The binder covers a patch of the target formed by the exposed edge of a beta strand, with aromatic and acidic side chains on either side. The target is an RCK N-terminal domain-containing protein from Candidatus Dojkabacteria, possibly just one domain of it, and the binder is a 93-residue minibinder. All structures here are predictions, and changes in binding are computed from them, not measured.

Target: MVIKLENNNVSIKGKDVSVLIVTTGSTARKFADDIILSGKRVEVSESSFLVANPGEYEIKDVFVYALDTNESDEANIFSVLLEDVQVVYLNADTSEIDKSIVGQIGEDHILIMDFADDKNLDKRLKLVSDFDPAVFIPVTQDDTLAKKIANELGTDLPERESKLKYSDTDFTDDEQSMAIALLSK

Starting binder: MRRRLSPRMLARFRRRIGEETLRELFELFEENGIDLSKVEAVALVRGKDLPYVELRLEDGETWVFATEEAYERNPDAYKNAKRVIIDDRGFVR

The two are predicted to dock like this:
Amino acid sequence: MVIKLENNNVSIKGKDVSVLIVTTGSTARKFADDIILSGKRVEVSESSFLVANPGEYEIKDVFVYALDTNESDEANIFSVLLEDVQVVYLNADTSEIDKSIVGQIGEDHILIMDFADDKNLDKRLKLVSDFDPAVFIPVTQDDTLAKKIANELGTDLPERESKLKYSDTDFTDDEQSMAIALLSK
Amino acid sequence: MRRRLSPRMLARFRRRIGEETLRELFELFEENGIDLSKVEAVALVRGKDLPYVELRLEDGETWVFATEEAYERNPDAYKNAKRVIIDDRGFVR
Repeated sequence: MVIKLENNNVSIKGKDVSVLIVTTGSTARKFADDIILSGKRVEVSESSFLVANPGEYEIKDVFVYALDTNESDEANIFSVLLEDVQVVYLNADTSEIDKSIVGQIGEDHILIMDFADDKNLDKRLKLVSDFDPAVFIPVTQDDTLAKKIANELGTDLPERESKLKYSDTDFTDDEQSMAIALLSK
Repeated sequence: MRRRLSPRMLARFRRRIGEETLRELFELFEENGIDLSKVEAVALVRGKDLPYVELRLEDGETWVFATEEAYERNPDAYKNAKRVIIDDRGFVR
């Protein structure tokens, strides 16, 4: 799979399917990827499948678990299983999740979190520990915030990349320490 | 092209609505002429606390299967569906 930012949104592309996760920083208003994940209803093409409501979805061999943990009637968490890679996304307003819910979401290879700002940073970084991913991708264009996040997690801050490539074979070593990856515009 | 529900999605339905209700749901699909080999997407969706089932067929049509209570609680959730089938069989629990 290939992960990149498109119009400040998270793009996840498999061999035969495209997934777009709409972030609070989106600069686009209409979306045409195969699967659109958004906590709010957005305009999508007729060929797209919009996931806006909490629920359990299977679309083109992609499994999506959409949750509302903020009692907002809007999904704030998406768990995406694509080509045997599990990606969990937490929106910018997600700061606390019960550990029982973390357990229900299950194993995650990649954790993506939207950092629109530094609000609740300490609580939000505790979520990274709770999920214990192999790869953590903080979404922010603020280099000062990205460095602060890496320092708080005790990891080196990598160079920003235009895209990240993963396969299920990248996640076979359960004793590997967490890596941080950064995406550029 | 996807032609059948995955074992994972079937297990999710079975867990959420139970074995008997799942059987009734597939009967409802058959009664309405749904060919599962032509379903591109399937969802067990939470409309205002009650689940409903959403299908997308290969031709892009969206069909919704809901109880009367689920529909009445949030009718706007179904406004983009080509068809909304209201049935009180207990696949909503």

The binder's first strand, from Glu40 to Arg46, pairs through backbone hydrogen bonds with the target's Pro54, Glu56, Glu58 and Lys60. Its side chains meet the target's Phe49, Tyr57 and Ile59, while the binder's first helix lies over the target's Glu56, Phe63 and Leu81. Each trial mutates the binder and is compared with the best design so far. Mutations carry forward only when predicted affinity rises.

The first trial changes Glu40 to Gln and Leu44 to Ala. The original residues make backbone hydrogen bonds to the target's Lys60 and Glu56, respectively. Predicted affinity is lower. Ala44 keeps its bond, but Gln40 only grazes the target. Either a looser strand end or the loss of leucine's bulk could be responsible.

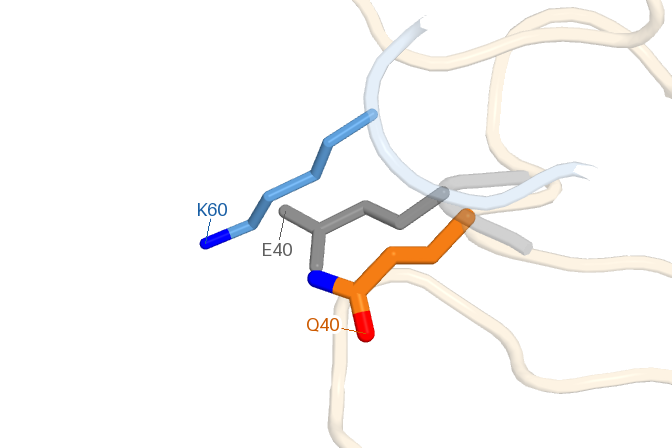
Glu40 to Gln beside the target's Lys60, with the old side chain gray, the new one orange and target residues blue. Here and below, any dashes link polar atoms that lie close in one sampled model; the description keeps to bonds found in a majority of the models.

Trial 2 changes Arg8 to Ile in the helix, where the arginine rests against the target's Phe63 and Leu81. Predicted affinity is essentially unchanged. The shorter isoleucine makes no lasting contact, so the original packing seems to contribute little.

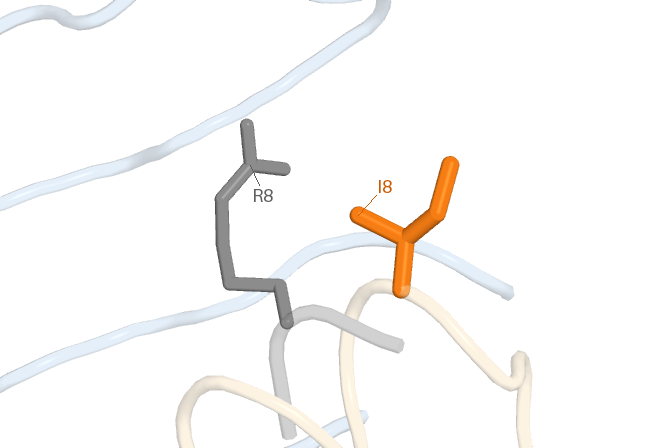
Arg8 to Ile, with the old binder laid onto the new pose.

Trial 3 mutates Ala43 to Thr, at a strand position that sits against the target's Tyr57. Predicted affinity is far lower, and the model cannot place the binder reliably. A branched side chain probably needs more room than the paired strands leave.

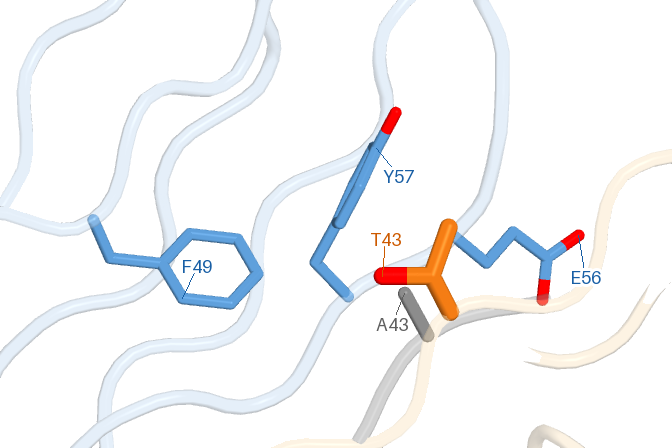
Ala43 to Thr with the target's Phe49, Glu56 and Tyr57.

Trial 4 combines Val42 to Tyr with Leu44 to Asp, replacing residues whose backbones bond to the target's Glu58 and Glu56. The pair gives lower predicted affinity. Both bonds survive, which points to the side chains. Aspartate favors strands poorly and brings negative charge to an acidic edge, though the tyrosine may share the blame.

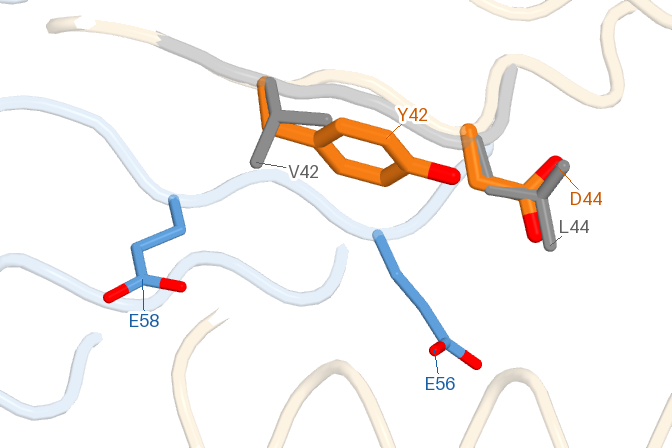
Val42 to Tyr and Leu44 to Asp with the target's Glu56 and Glu58.

Trial 5 takes Glu40 to Arg, reversing the charge of the residue paired with the target's Lys60. Predicted affinity holds about level. Like the earlier glutamine, arginine loses the backbone bond and just brushes the target. That bond appears dispensable, making Leu44 to Ala the likelier cause of the first trial's decline.

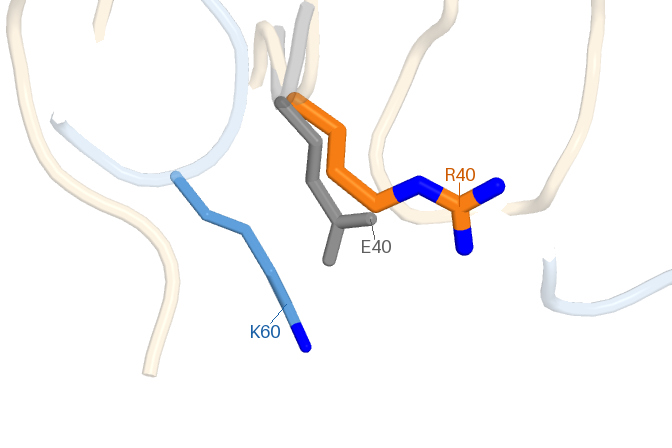
Glu40 to Arg beside the target's Lys60.

In trial 6, the mutation is Ala41 to Leu, where the alanine nestles against the target's Phe49 and Ile59. The result is lower predicted affinity. Leucine touches the same partners, and contacts appear elsewhere, including a salt bridge from the binder's Arg46 to the target's Glu56. The larger side chain may force a less comfortable fit despite these additions.

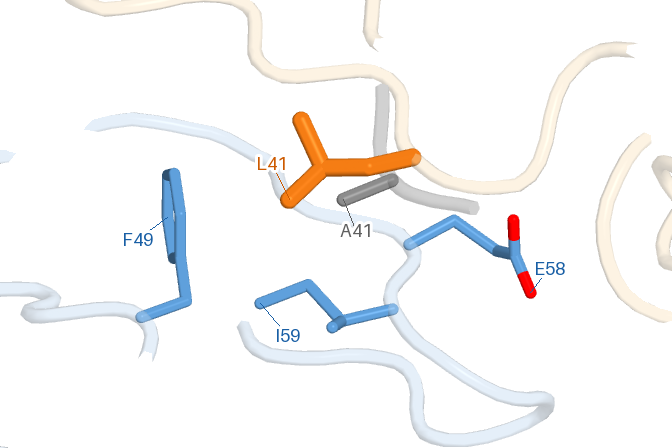
Ala41 to Leu with the target's Phe49, Glu58 and Ile59.

Trial 7 changes Glu40 to Met and Ala41 to Pro, altering the residue bonded to the target's Lys60 and the one facing Phe49 and Ile59. Predicted affinity is much lower, with no dependable binding arrangement. Proline is the natural suspect, because it restricts the backbone and lacks an amide hydrogen, but it is not tested alone.

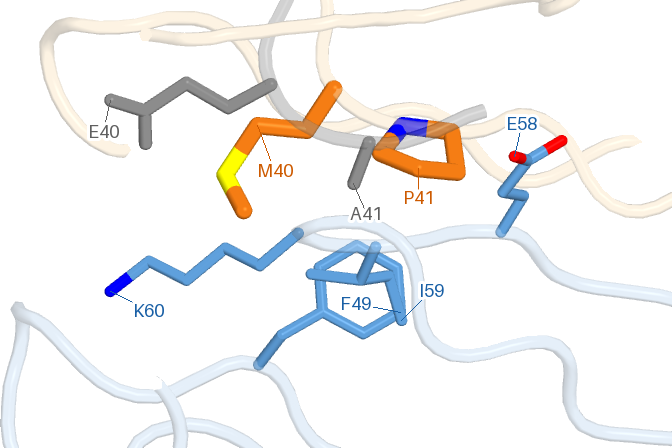
Glu40 to Met and Ala41 to Pro with the target's Phe49, Glu58, Ile59 and Lys60.

Trial 8 tries Ala43 to Gln, again at the contact with the target's Tyr57. Predicted affinity falls sharply, and the binder's placement is uncertain. Branched threonine and flexible glutamine fare alike, suggesting that this spot rejects extra size, polarity or both.

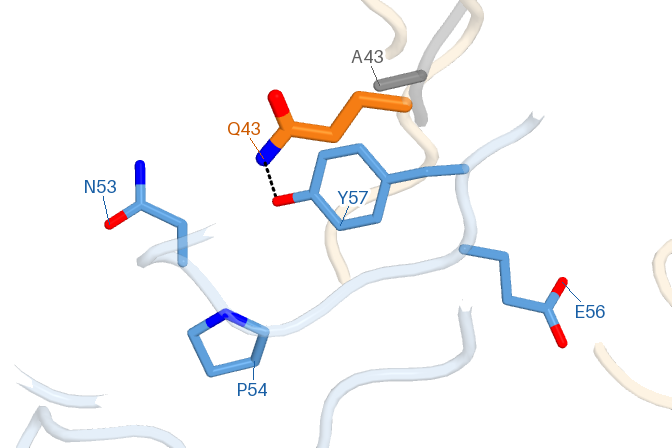
Ala43 to Gln with the target's Asn53, Pro54, Glu56 and Tyr57.

Trial 9 pairs Arg12 to Ala with Gly47 to Leu. The helix arginine lies against the target's Phe63 and forms a salt bridge with Glu56, while the glycine has no regular partner. Predicted affinity is higher, and this becomes the best design so far. Ala12 still touches Glu56, and Leu47 lightly meets the target's Asn53. Alanine may steady the helix, or leucine may stiffen the strand, but their effects cannot be separated.

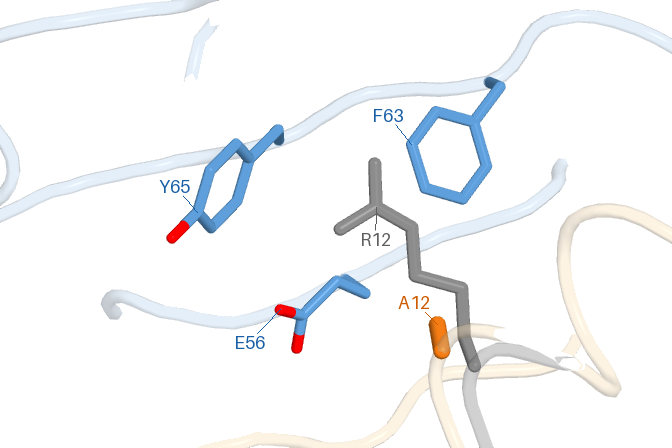
Arg12 to Ala with the target's Glu56, Phe63 and Tyr65.

Trial 10 makes Arg8 to Tyr and Val42 to Lys, at the contact with the target's Phe63 and Leu81 and the backbone bond to Glu58. Predicted affinity comes out lower. Those interactions persist, and Lys42 adds a salt bridge to Glu58, so the contacts do not explain the decline. Losing valine's preference for strands might, as could also be true in trial 4.

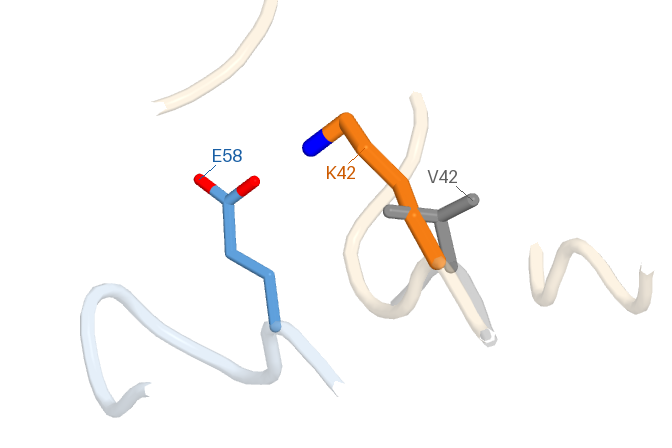
Val42 to Lys beside the target's Glu58.

Trial 11 changes Tyr52 to Met and Arg56 to Trp on the binder's second strand. The tyrosine by now only skims the target's Asn53, while the arginine lies on Phe49 and hydrogen-bonds to the backbone of Ser48. There is no clear change in predicted affinity. Met52 loses contact, and Trp56 keeps only Phe49. The binder shifts, with its Ser6 and Arg8 trading the target's Glu58 and Phe63 for Asp61 and Asp84, so gains may offset losses.

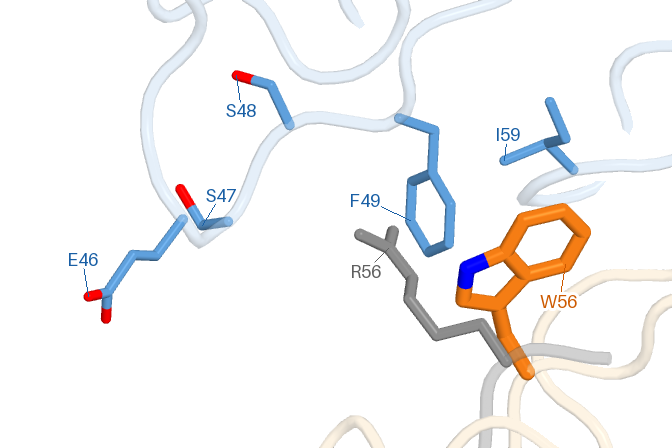
Arg56 to Trp with the target's Ser47, Ser48, Phe49 and Ile59.

Trial 12 mutates the binder's Glu54 to Ser, where the glutamate makes glancing contact with the target's Phe49. Predicted affinity stays about the same. Serine gives up that contact, which is probably too marginal to matter.

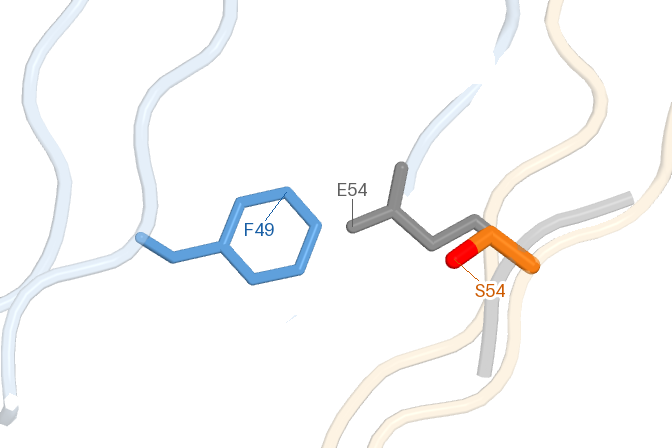
Glu54 to Ser near the target's Phe49.

Trial 13 brings Arg8 to Trp and Arg15 to Lys. Arg8 lies against the target's Phe63 and Leu81, and Arg15 forms a salt bridge with Glu56 in the best design so far. Predicted affinity hardly moves. Trp8 spreads across the target's Glu56, Phe63 and Val64, but Lys15 makes no bridge and the binder's Met9 leaves Phe63. The broad ring may simply replace what is lost.

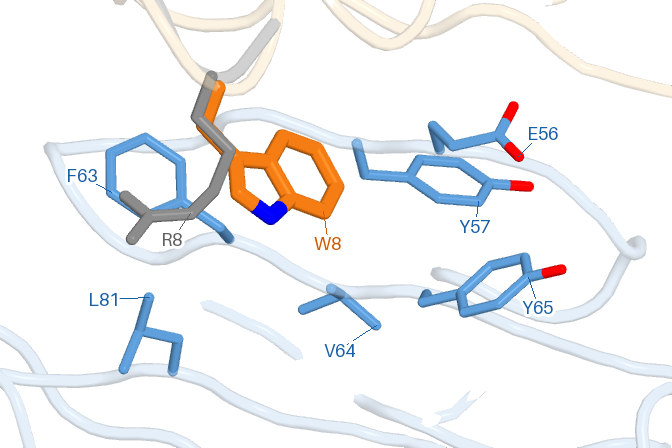
Arg8 to Trp with the target's Glu56, Phe63, Val64 and Leu81.

Trial 14 changes Arg46 to Gln, at the residue whose backbone bonds to the target's Pro54. Higher predicted affinity makes this the best design so far. The bond remains, and the binder's Arg16 loses some packing against the target's Glu56, so the contacts offer no clear reason. A shorter, neutral side chain may be easier to accommodate beside the arginine-rich helix.

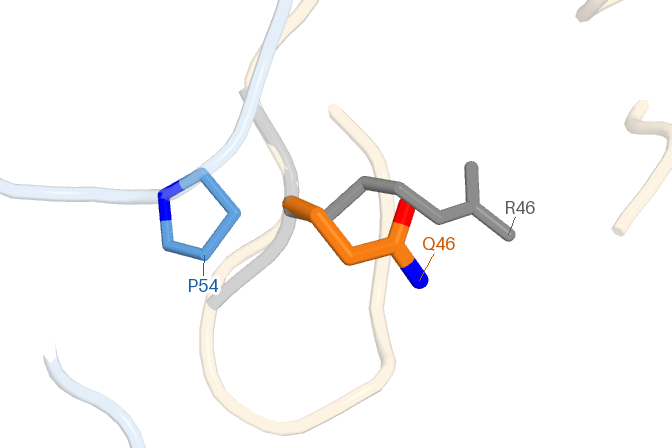
Arg46 to Gln beside the target's Pro54.

Trial 15 mutates Ala66 to Val in the binder's third strand, where the alanine has no consistent target contact. Predicted affinity is lower. Valine makes none either, so its extra bulk may disturb the binder's own packing.

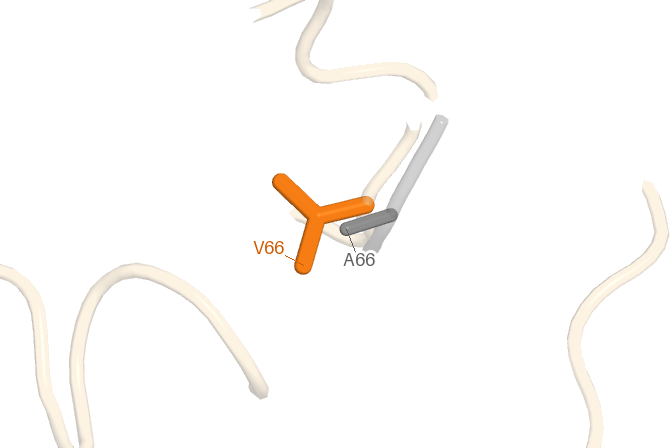
Ala66 to Val in the binder.

In trial 16, the mutation is Lys79 to Arg, in a loop position without a target partner. Predicted affinity again ends up lower. Arginine keeps the charge and also stays clear of the target, leaving the result unexplained.

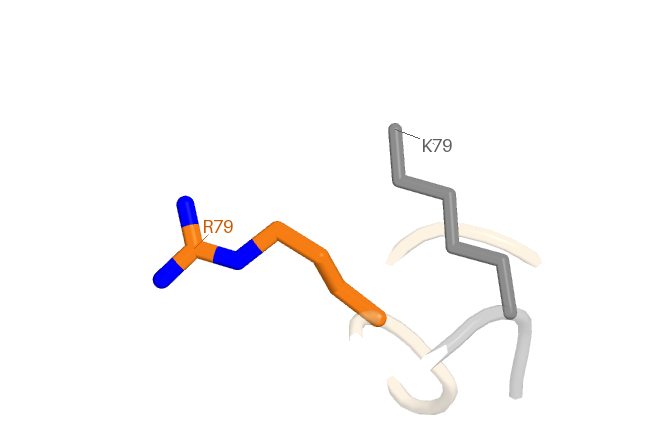
Lys79 to Arg in the binder.

Trial 17 changes Asp87 to Lys, at another loop residue that does not engage the target. The mutation lowers predicted affinity. Lysine gains no contact, and the charge reversal may instead upset interactions within the binder.

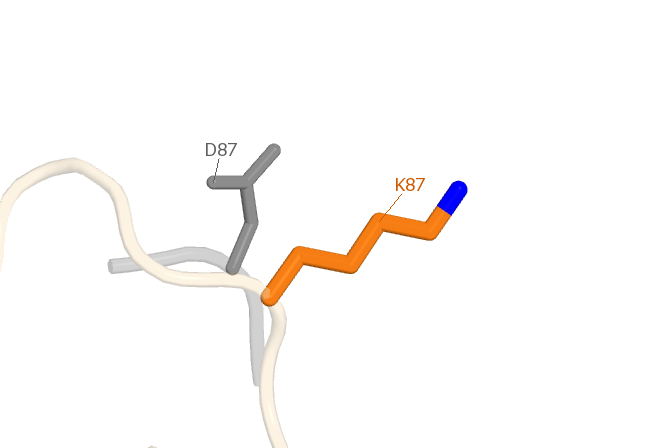
Asp87 to Lys in the binder.

The best design overall comes from trial 14 and carries Arg12 to Ala, Arg46 to Gln and Gly47 to Leu. Its interface is modelled with confidence, and its predicted affinity is far higher than that of the starting binder.

Final binder: MRRRLSPRMLAAFRRRIGEETLRELFELFEENGIDLSKVEAVALVQLKDLPYVELRLEDGETWVFATEEAYERNPDAYKNAKRVIIDDRGFVR

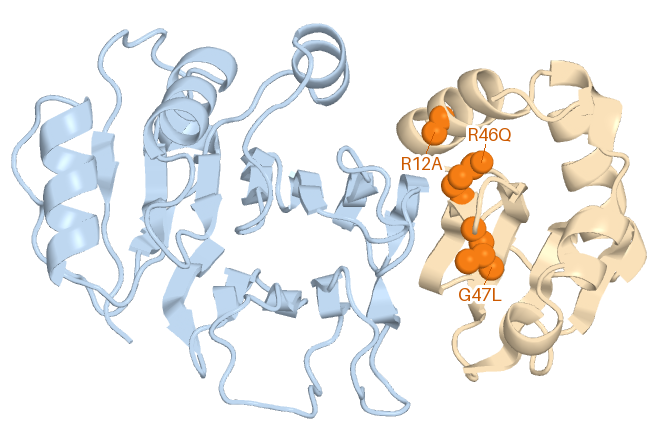
The whole final complex, with the target pale blue, the binder pale orange and the side chains that differ from the start as orange spheres.

Against this target, the predictions favor a regular strand, binder residues 40 to 46, paired with the exposed edge. They favor small alanines at 41, against the target's Phe49 and Ile59, and especially at 43, against Tyr57. Strand-friendly Val42 and Leu44 are best retained, although they are only tested in paired mutations. Val45 covers the target's Asn53 and Tyr57, and neutral glutamine is preferred to arginine at 46.

In the favored helix, Ser6 hydrogen-bonds to the target's Glu58, Met9 supplies a hydrophobic contact with Tyr57 and Phe63, and Arg15 and Arg16 form salt bridges with Glu56. Ala12 and Leu47 are supported as a pair, while positions 8, 40 and 54 tolerate some variation. The predictions argue against larger residues at 41 or 43, probably against proline within the pairing strand, and against assuming that an added salt bridge helps or that a mutation away from the interface is harmless.